The target was an Ig-like domain-containing protein from Eubacteriales.

Target sequence: MKEYVSVTAKFDEDGSLLPLVINWDDGRKYKIDKITDIRFASSLKSGGVGVRYTCQIMNHTRYLYLESNRWFVEK

Starting nanobody, numbered sequentially along the chain: EVQLVESGGGLVQPGGSLTLSCAASGFIGDDSVDAWYRQAPGKKRELVAYIESSGITYYMDSVKGRFTISRDNAKNSVYLQMNSLRAEDTAVYYCAKYSIVYSSGGVRLYIYWGQGTLVTVSS

All structures and binding outcomes described here were computed predictions, and none was measured experimentally.

## Trial 1: S104Q

Following S104Q in CDR3, the binder was predicted to bind about as strongly as before. Both serine and the longer glutamine only grazed target K34, suggesting that this position contributed little. The starting design remained the parent sequence.

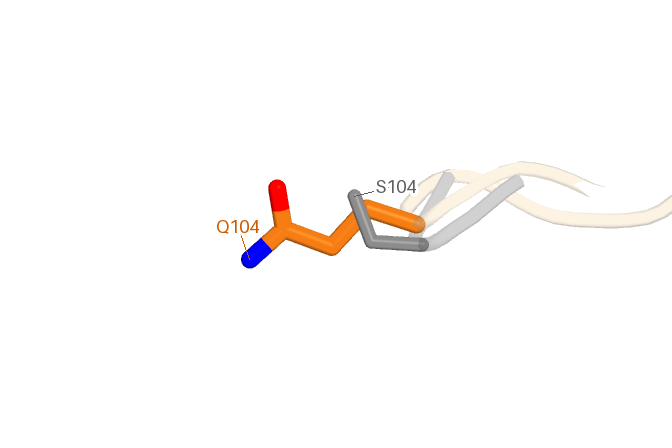
S104Q, with no target residue near enough to draw; close-ups show the old side chain in gray, the new in orange and target residues in blue. The close-ups each come from a single predicted structure, whose polar contacts are dashed; the discussion ignores those that don't recur across predictions.

## Trial 2: Y110N

Predicted binding with Y110N improved. The CDR3 tyrosine had hydrogen-bonded to target D14 and lain against D14, G15 and S16. The smaller asparagine stayed against G15 and S16 and hydrogen-bonded to S16 instead. The pose also shifted, rearranging binder contacts around target F40 and V49, so the gain may not have been local. The swap was carried forward.

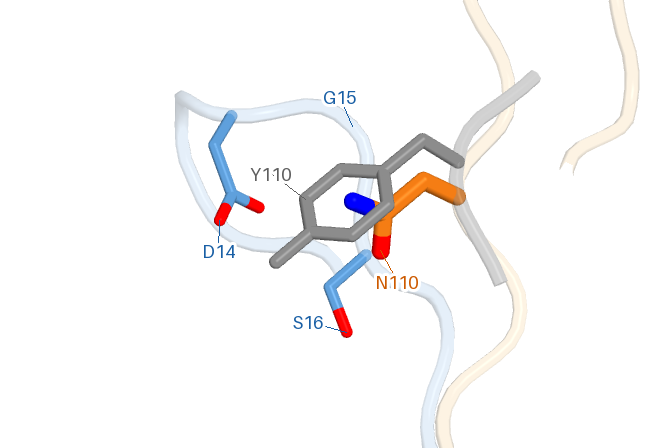
Y110N beside target D14, G15 and S16.

## Trial 3: V33L/I111D/Y112R

Upon V33L/I111D/Y112R, the modelled complex formed far less readily. In the parent, CDR1 V33 had rested on target F40 and V49, while in CDR3, I111 had made a backbone hydrogen bond with target G15 and Y112 had brushed target D14. The variant could not be placed reliably, and no single swap could be blamed. The parent sequence was kept.

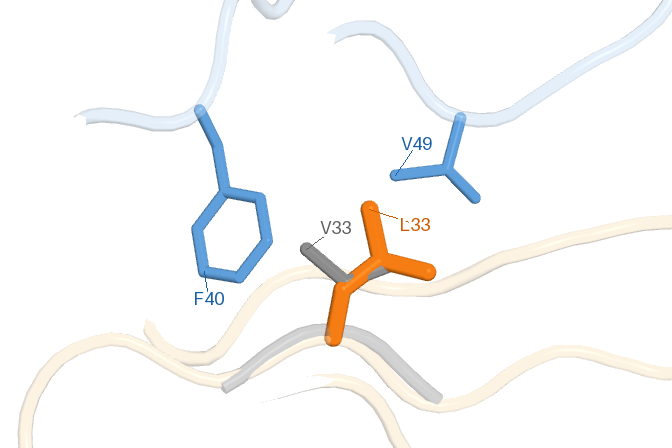
V33L, overlaid on the parent's pose, with target F40 and V49.

## Trial 4: N110H

Following N110H, the binder was expected to bind about as well as its parent. Histidine exchanged the hydrogen bond to target S16 for one to the D14 backbone and stayed against G15 and S16. Neighboring binder R108 gained a salt bridge with target D12 and a hydrogen bond to S16. This polar patch apparently accepted either arrangement, and the swap was not retained.

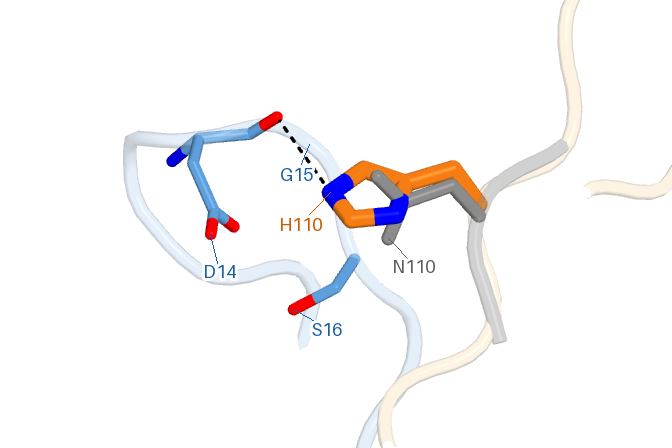
N110H with target D14, G15 and S16.

## Trial 5: V107P

Computed binding with V107P in CDR3 improved. Proline covered the same target strand as valine, I35 through I38, and binder R108 gained a salt bridge with target D12. Proline restricts the backbone and may have favored a suitable loop shape. The salt bridge alone seemed an insufficient explanation, since it had appeared without benefit in trial 4. The swap entered the parent sequence.

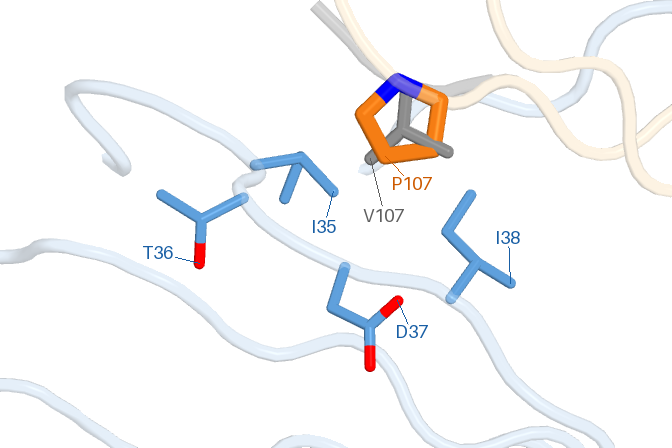
V107P along target I35, T36, D37 and I38.

## Trial 6: I111A

Upon I111A in CDR3, the complex was predicted to form much less readily. The backbone hydrogen bond with target G15 gave way to a marginal contact. Binder L109 also lost target I38 while gaining F40, and binder N110 lost a hydrogen bond to target S16. Because alanine has the same backbone groups, the isoleucine side chain may have helped hold the loop in position. The swap was dropped.

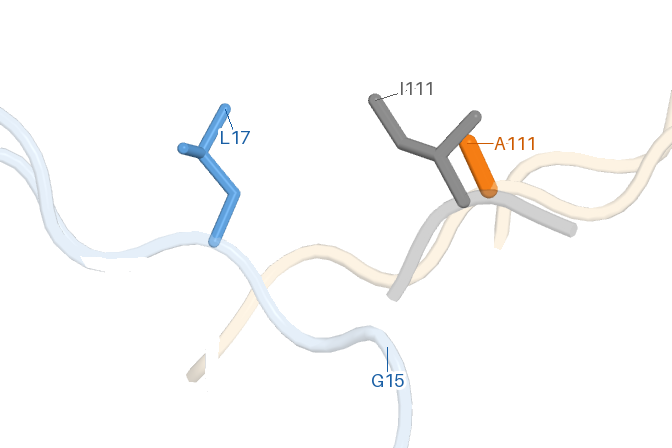
I111A near target G15 and L17.

## Trial 7: V33E/Y102R/L109I

Following V33E/Y102R/L109I, the binder was predicted to bind far more weakly. Glutamate at binder position 33 lost target V49 and placed a charge against hydrophobic F40. In CDR3, R102 replaced tyrosine's hydrogen bond to target D37 with a salt bridge, while I109 kept the backbone bond with target L17 but lost I38. Partial burial of the glutamate and poorer packing at 109 were plausible costs, although neither was isolated. None of the swaps was kept.

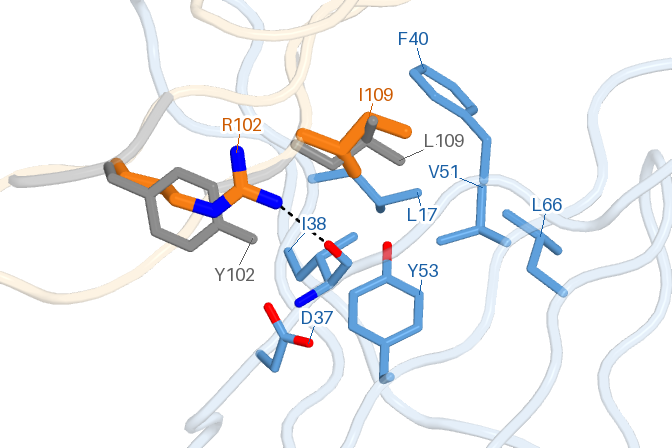
L109I and Y102R among target residues including L17, D37, I38, V51 and Y53.

## Trial 8: Y98I

Modelled binding with Y98I worsened. This CDR3 position touched target F40 and V49 with either side chain, although binder N110 lost its hydrogen bond to the target S16 backbone. The local contacts did not explain the decline, but a flat aromatic ring may have fitted against F40 better than a branched chain. Tyrosine was retained.

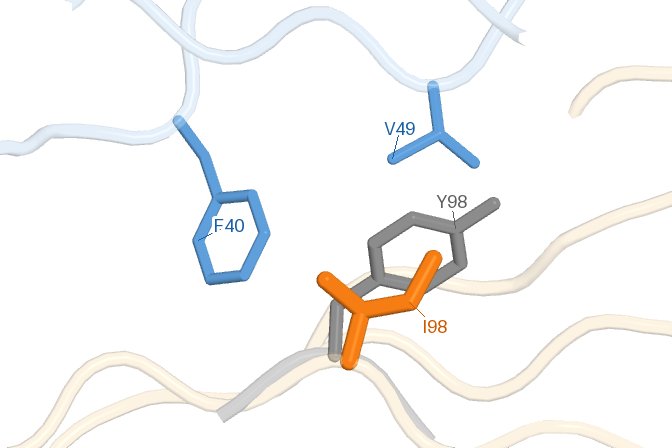
Y98I against target F40 and V49.

## Trial 9: V33Y/Y98D/P107Y

Upon V33Y/Y98D/P107Y, the computed complex formed far less readily. Binder V33 and Y98 had shared target F40 and V49, and binder P107 had lain along target I35 through I38. No dependable pose emerged for the variant, so crowding by the new tyrosines and a misplaced charge at 98 remained conjectures. The parent sequence was unchanged.

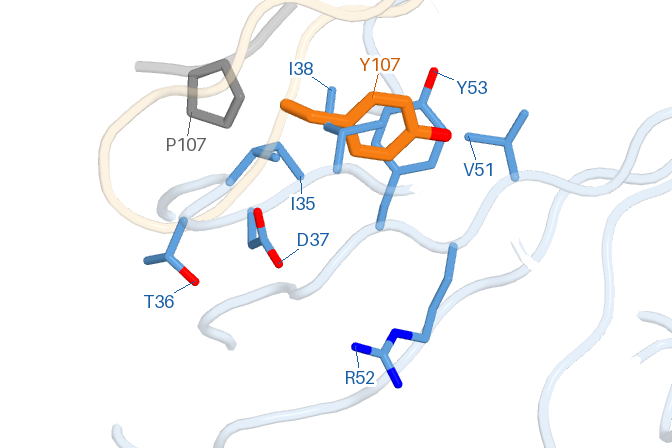
P107Y, superimposed on the parent's pose, with target I35 through I38 and V51 through Y53.

## Trial 10: S32W/P107N/L109N

Following S32W/P107N/L109N, the binder was expected to bind much more weakly. CDR1 S32 had only skimmed target F40, whereas binder P107 and L109 had together covered target I35 through I38, V51 and Y53. The variant's placement was too uncertain to assign contacts. Polar asparagines may have suited the hydrophobic parts of that surface poorly, but an effect of the tryptophan could not be excluded. The variant was set aside.

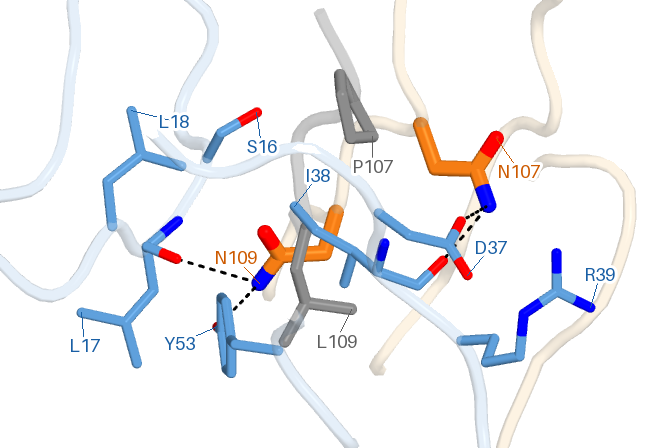
L109N and P107N with target residues including L17, D37, I38 and Y53.

## Trial 11: S32N/Y58I/I100L

Predicted binding with S32N/Y58I/I100L held roughly steady. Binder position 32 stayed at the margin of target F40, and CDR2 position 58 lost its faint contact with target S46 and G47. In CDR3, leucine at 100 covered target I38, R39 and F40 as isoleucine had. The result was consistent with peripheral changes accompanying a conservative one. The swaps were not carried forward.

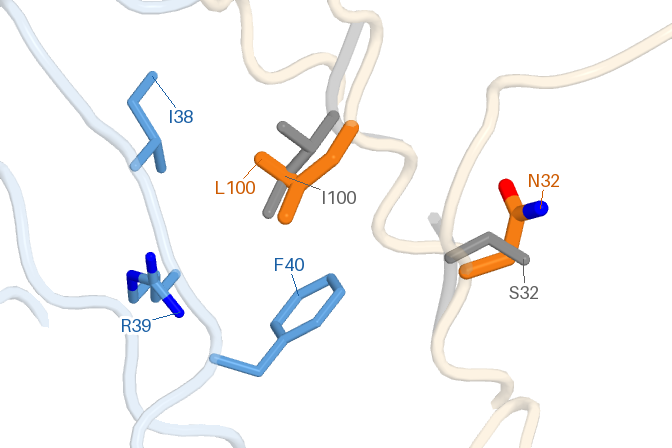
I100L and S32N near target I38, R39 and F40.

## Trial 12: P107S

Upon P107S, the modelled complex formed about as readily. Of the target strand that proline had covered, serine touched only I38. Binder R108 lost its salt bridge, while binder N110 switched from the target S16 backbone to those of D14 and G15, and framework Y37 gained a hydrogen bond to target S68. These changes may have offset one another, and broad packing at 107 appeared dispensable. Proline stayed in the parent sequence.

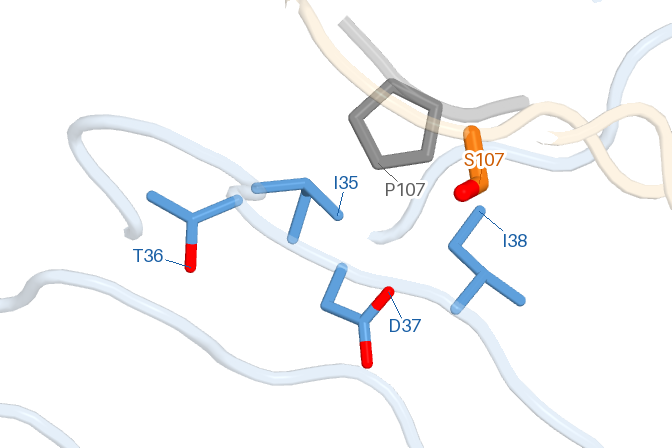
P107S beside target I35 through I38.

## Trial 13: S32Y/V33L/N110Y

Following S32Y/V33L/N110Y, the binder was predicted to bind more strongly. Binder Y32 made only glancing contact with target F40, and L33 put a larger hydrophobic side chain on target F40 and V49. The restored binder Y110 hydrogen-bonded to target D14 in place of S16.

Fuller packing by leucine was a plausible contributor, particularly as tyrosine at 110 had fared worse than asparagine in trial 2, but no swap was isolated. The result also suggested that V33L alone had not caused the decline in trial 3. All three swaps entered the parent sequence.

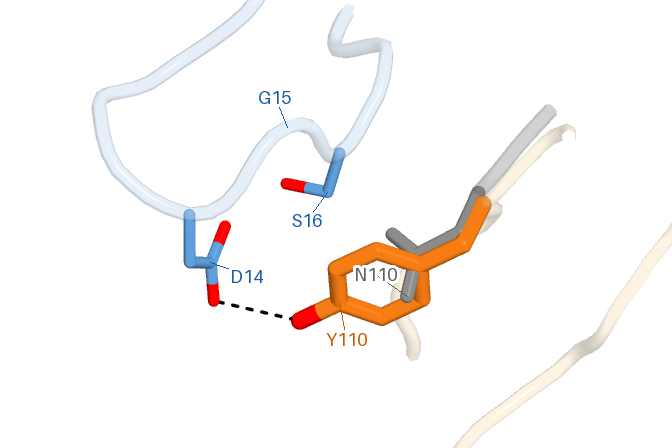
N110Y next to target D14, G15 and S16.

## Trial 14: Y32V

Computed binding with Y32V held at about the same level. Valine, like tyrosine, scarcely reached target F40, and binder I56 gained a contact with target S42. The aromatic ring at 32 therefore seemed unnecessary for the preceding gain. The parent sequence kept Y32.

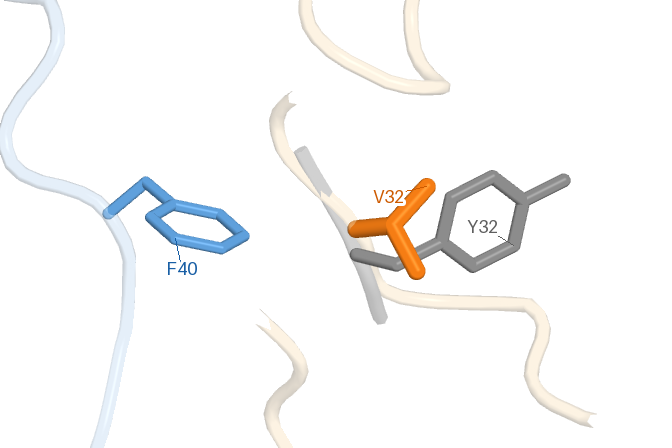
Y32V near target F40.

## Trial 15: Y32I/I100M/Y110Q

Upon Y32I/I100M/Y110Q, the complex was predicted to form far less readily. Binder I32 remained peripheral, and M100 still covered target I38, R39 and F40. Binder Q110 hydrogen-bonded to target S16 but lost D14 and G15, and the unchanged binder Y102 lost its hydrogen bonds to target D37 and the I38 backbone. Looser anchoring at separate points of CDR3 may have caused the decline. The swaps were discarded.

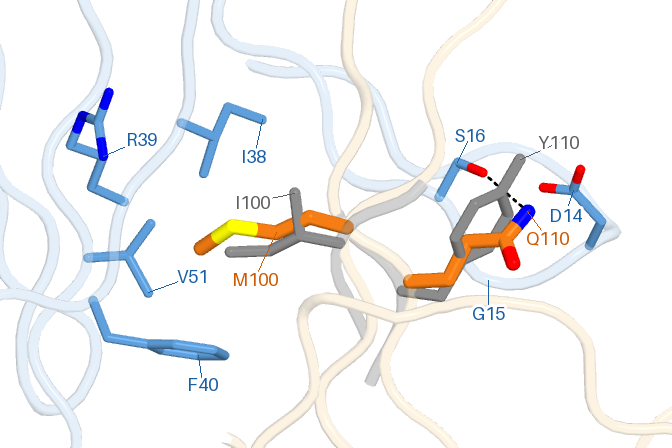
Y110Q and I100M with target D14 through S16, I38 through F40, and V51.

## Trial 16: Y110E

Following Y110E, the binder was expected to bind more weakly. Glutamate remained against target G15 and S16, but replaced the hydrogen bond to D14 with a negative charge close to that aspartate. Repulsion was a likely cause, and a regained backbone bond between binder I111 and target G15 did not make up the loss. Tyrosine was kept.

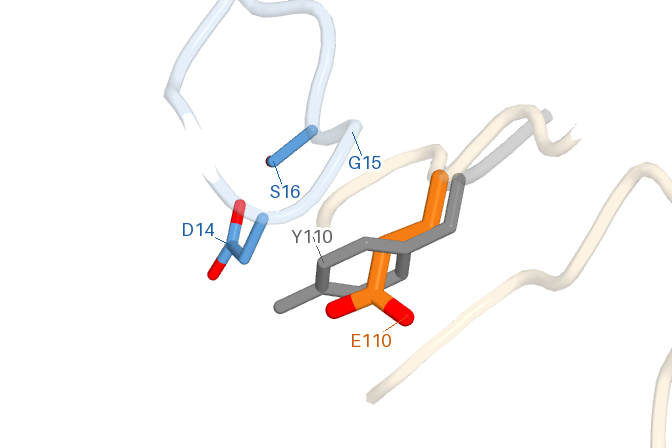
Y110E alongside target D14, G15 and S16.

## Trial 17: Y102D/L109W/Y110S

Modelled binding with Y102D/L109W/Y110S worsened sharply. Binder D102 lost tyrosine's hydrogen bonds and made no stable contact, perhaps because target D37 repelled it. Binder W109 lay against target I38, V51 and Y53 and hydrogen-bonded to Y53, but lost the backbone pairing with L17. The short binder S110 hardly reached target S16. Any of these losses could have contributed, and the parent sequence stood.

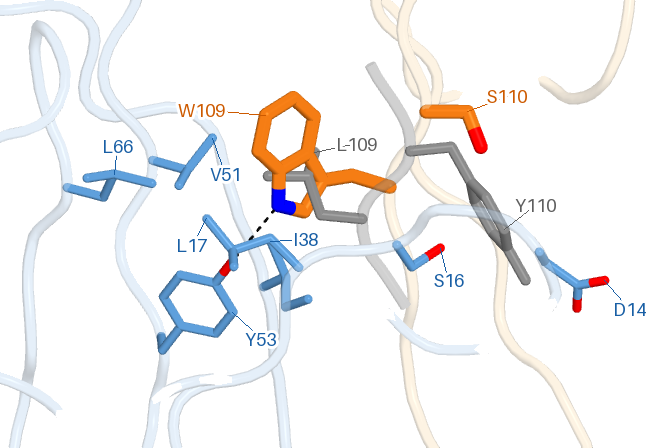
L109W and Y110S among target residues including D14, S16, L17, I38 and Y53.

## Final design and target preferences

The best design overall came from trial 13. It differed from the start by S32Y/V33L/V107P and was predicted to bind far more strongly, with a confidently modelled interface.

Final sequence: EVQLVESGGGLVQPGGSLTLSCAASGFIGDDYLDAWYRQAPGKKRELVAYIESSGITYYMDSVKGRFTISRDNAKNSVYLQMNSLRAEDTAVYYCAKYSIVYSSGGPRLYIYWGQGTLVTVSS

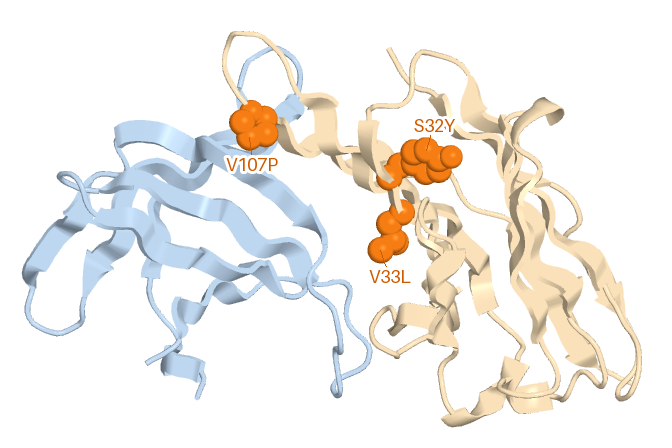
The final complex, with the target in pale blue, the binder in pale orange and side chains that differ from the start as orange spheres.

The predictions favored hydrophobic cover around target F40 and V49, supplied by leucine or valine at binder position 33, tyrosine rather than isoleucine at 98, and isoleucine or leucine at 100. Binder L47, Y50 and E52 bordered the same patch.

CDR3 carried the rest of the interface. Its Y102 hydrogen-bonded to target D37 and the I38 backbone, its R108 paired with target D12, and its L109 combined a backbone bond to target L17 with packing on V51 and Y53. Proline was favored over valine at binder position 107, with serine comparable to proline. Position 110 suited a neutral hydrogen-bonding residue reaching target G15 and its neighbors: tyrosine, asparagine or histidine, depending on the surrounding sequence. Binder positions 32, 58 and 104 appeared tolerant.

The predictions argued against shortening binder I111 to alanine or placing a negative charge beside target D14. Less directly, because the evidence came from combined swaps, they also disfavored acidic residues at binder positions 33, 98 and 102, and replacement of L109.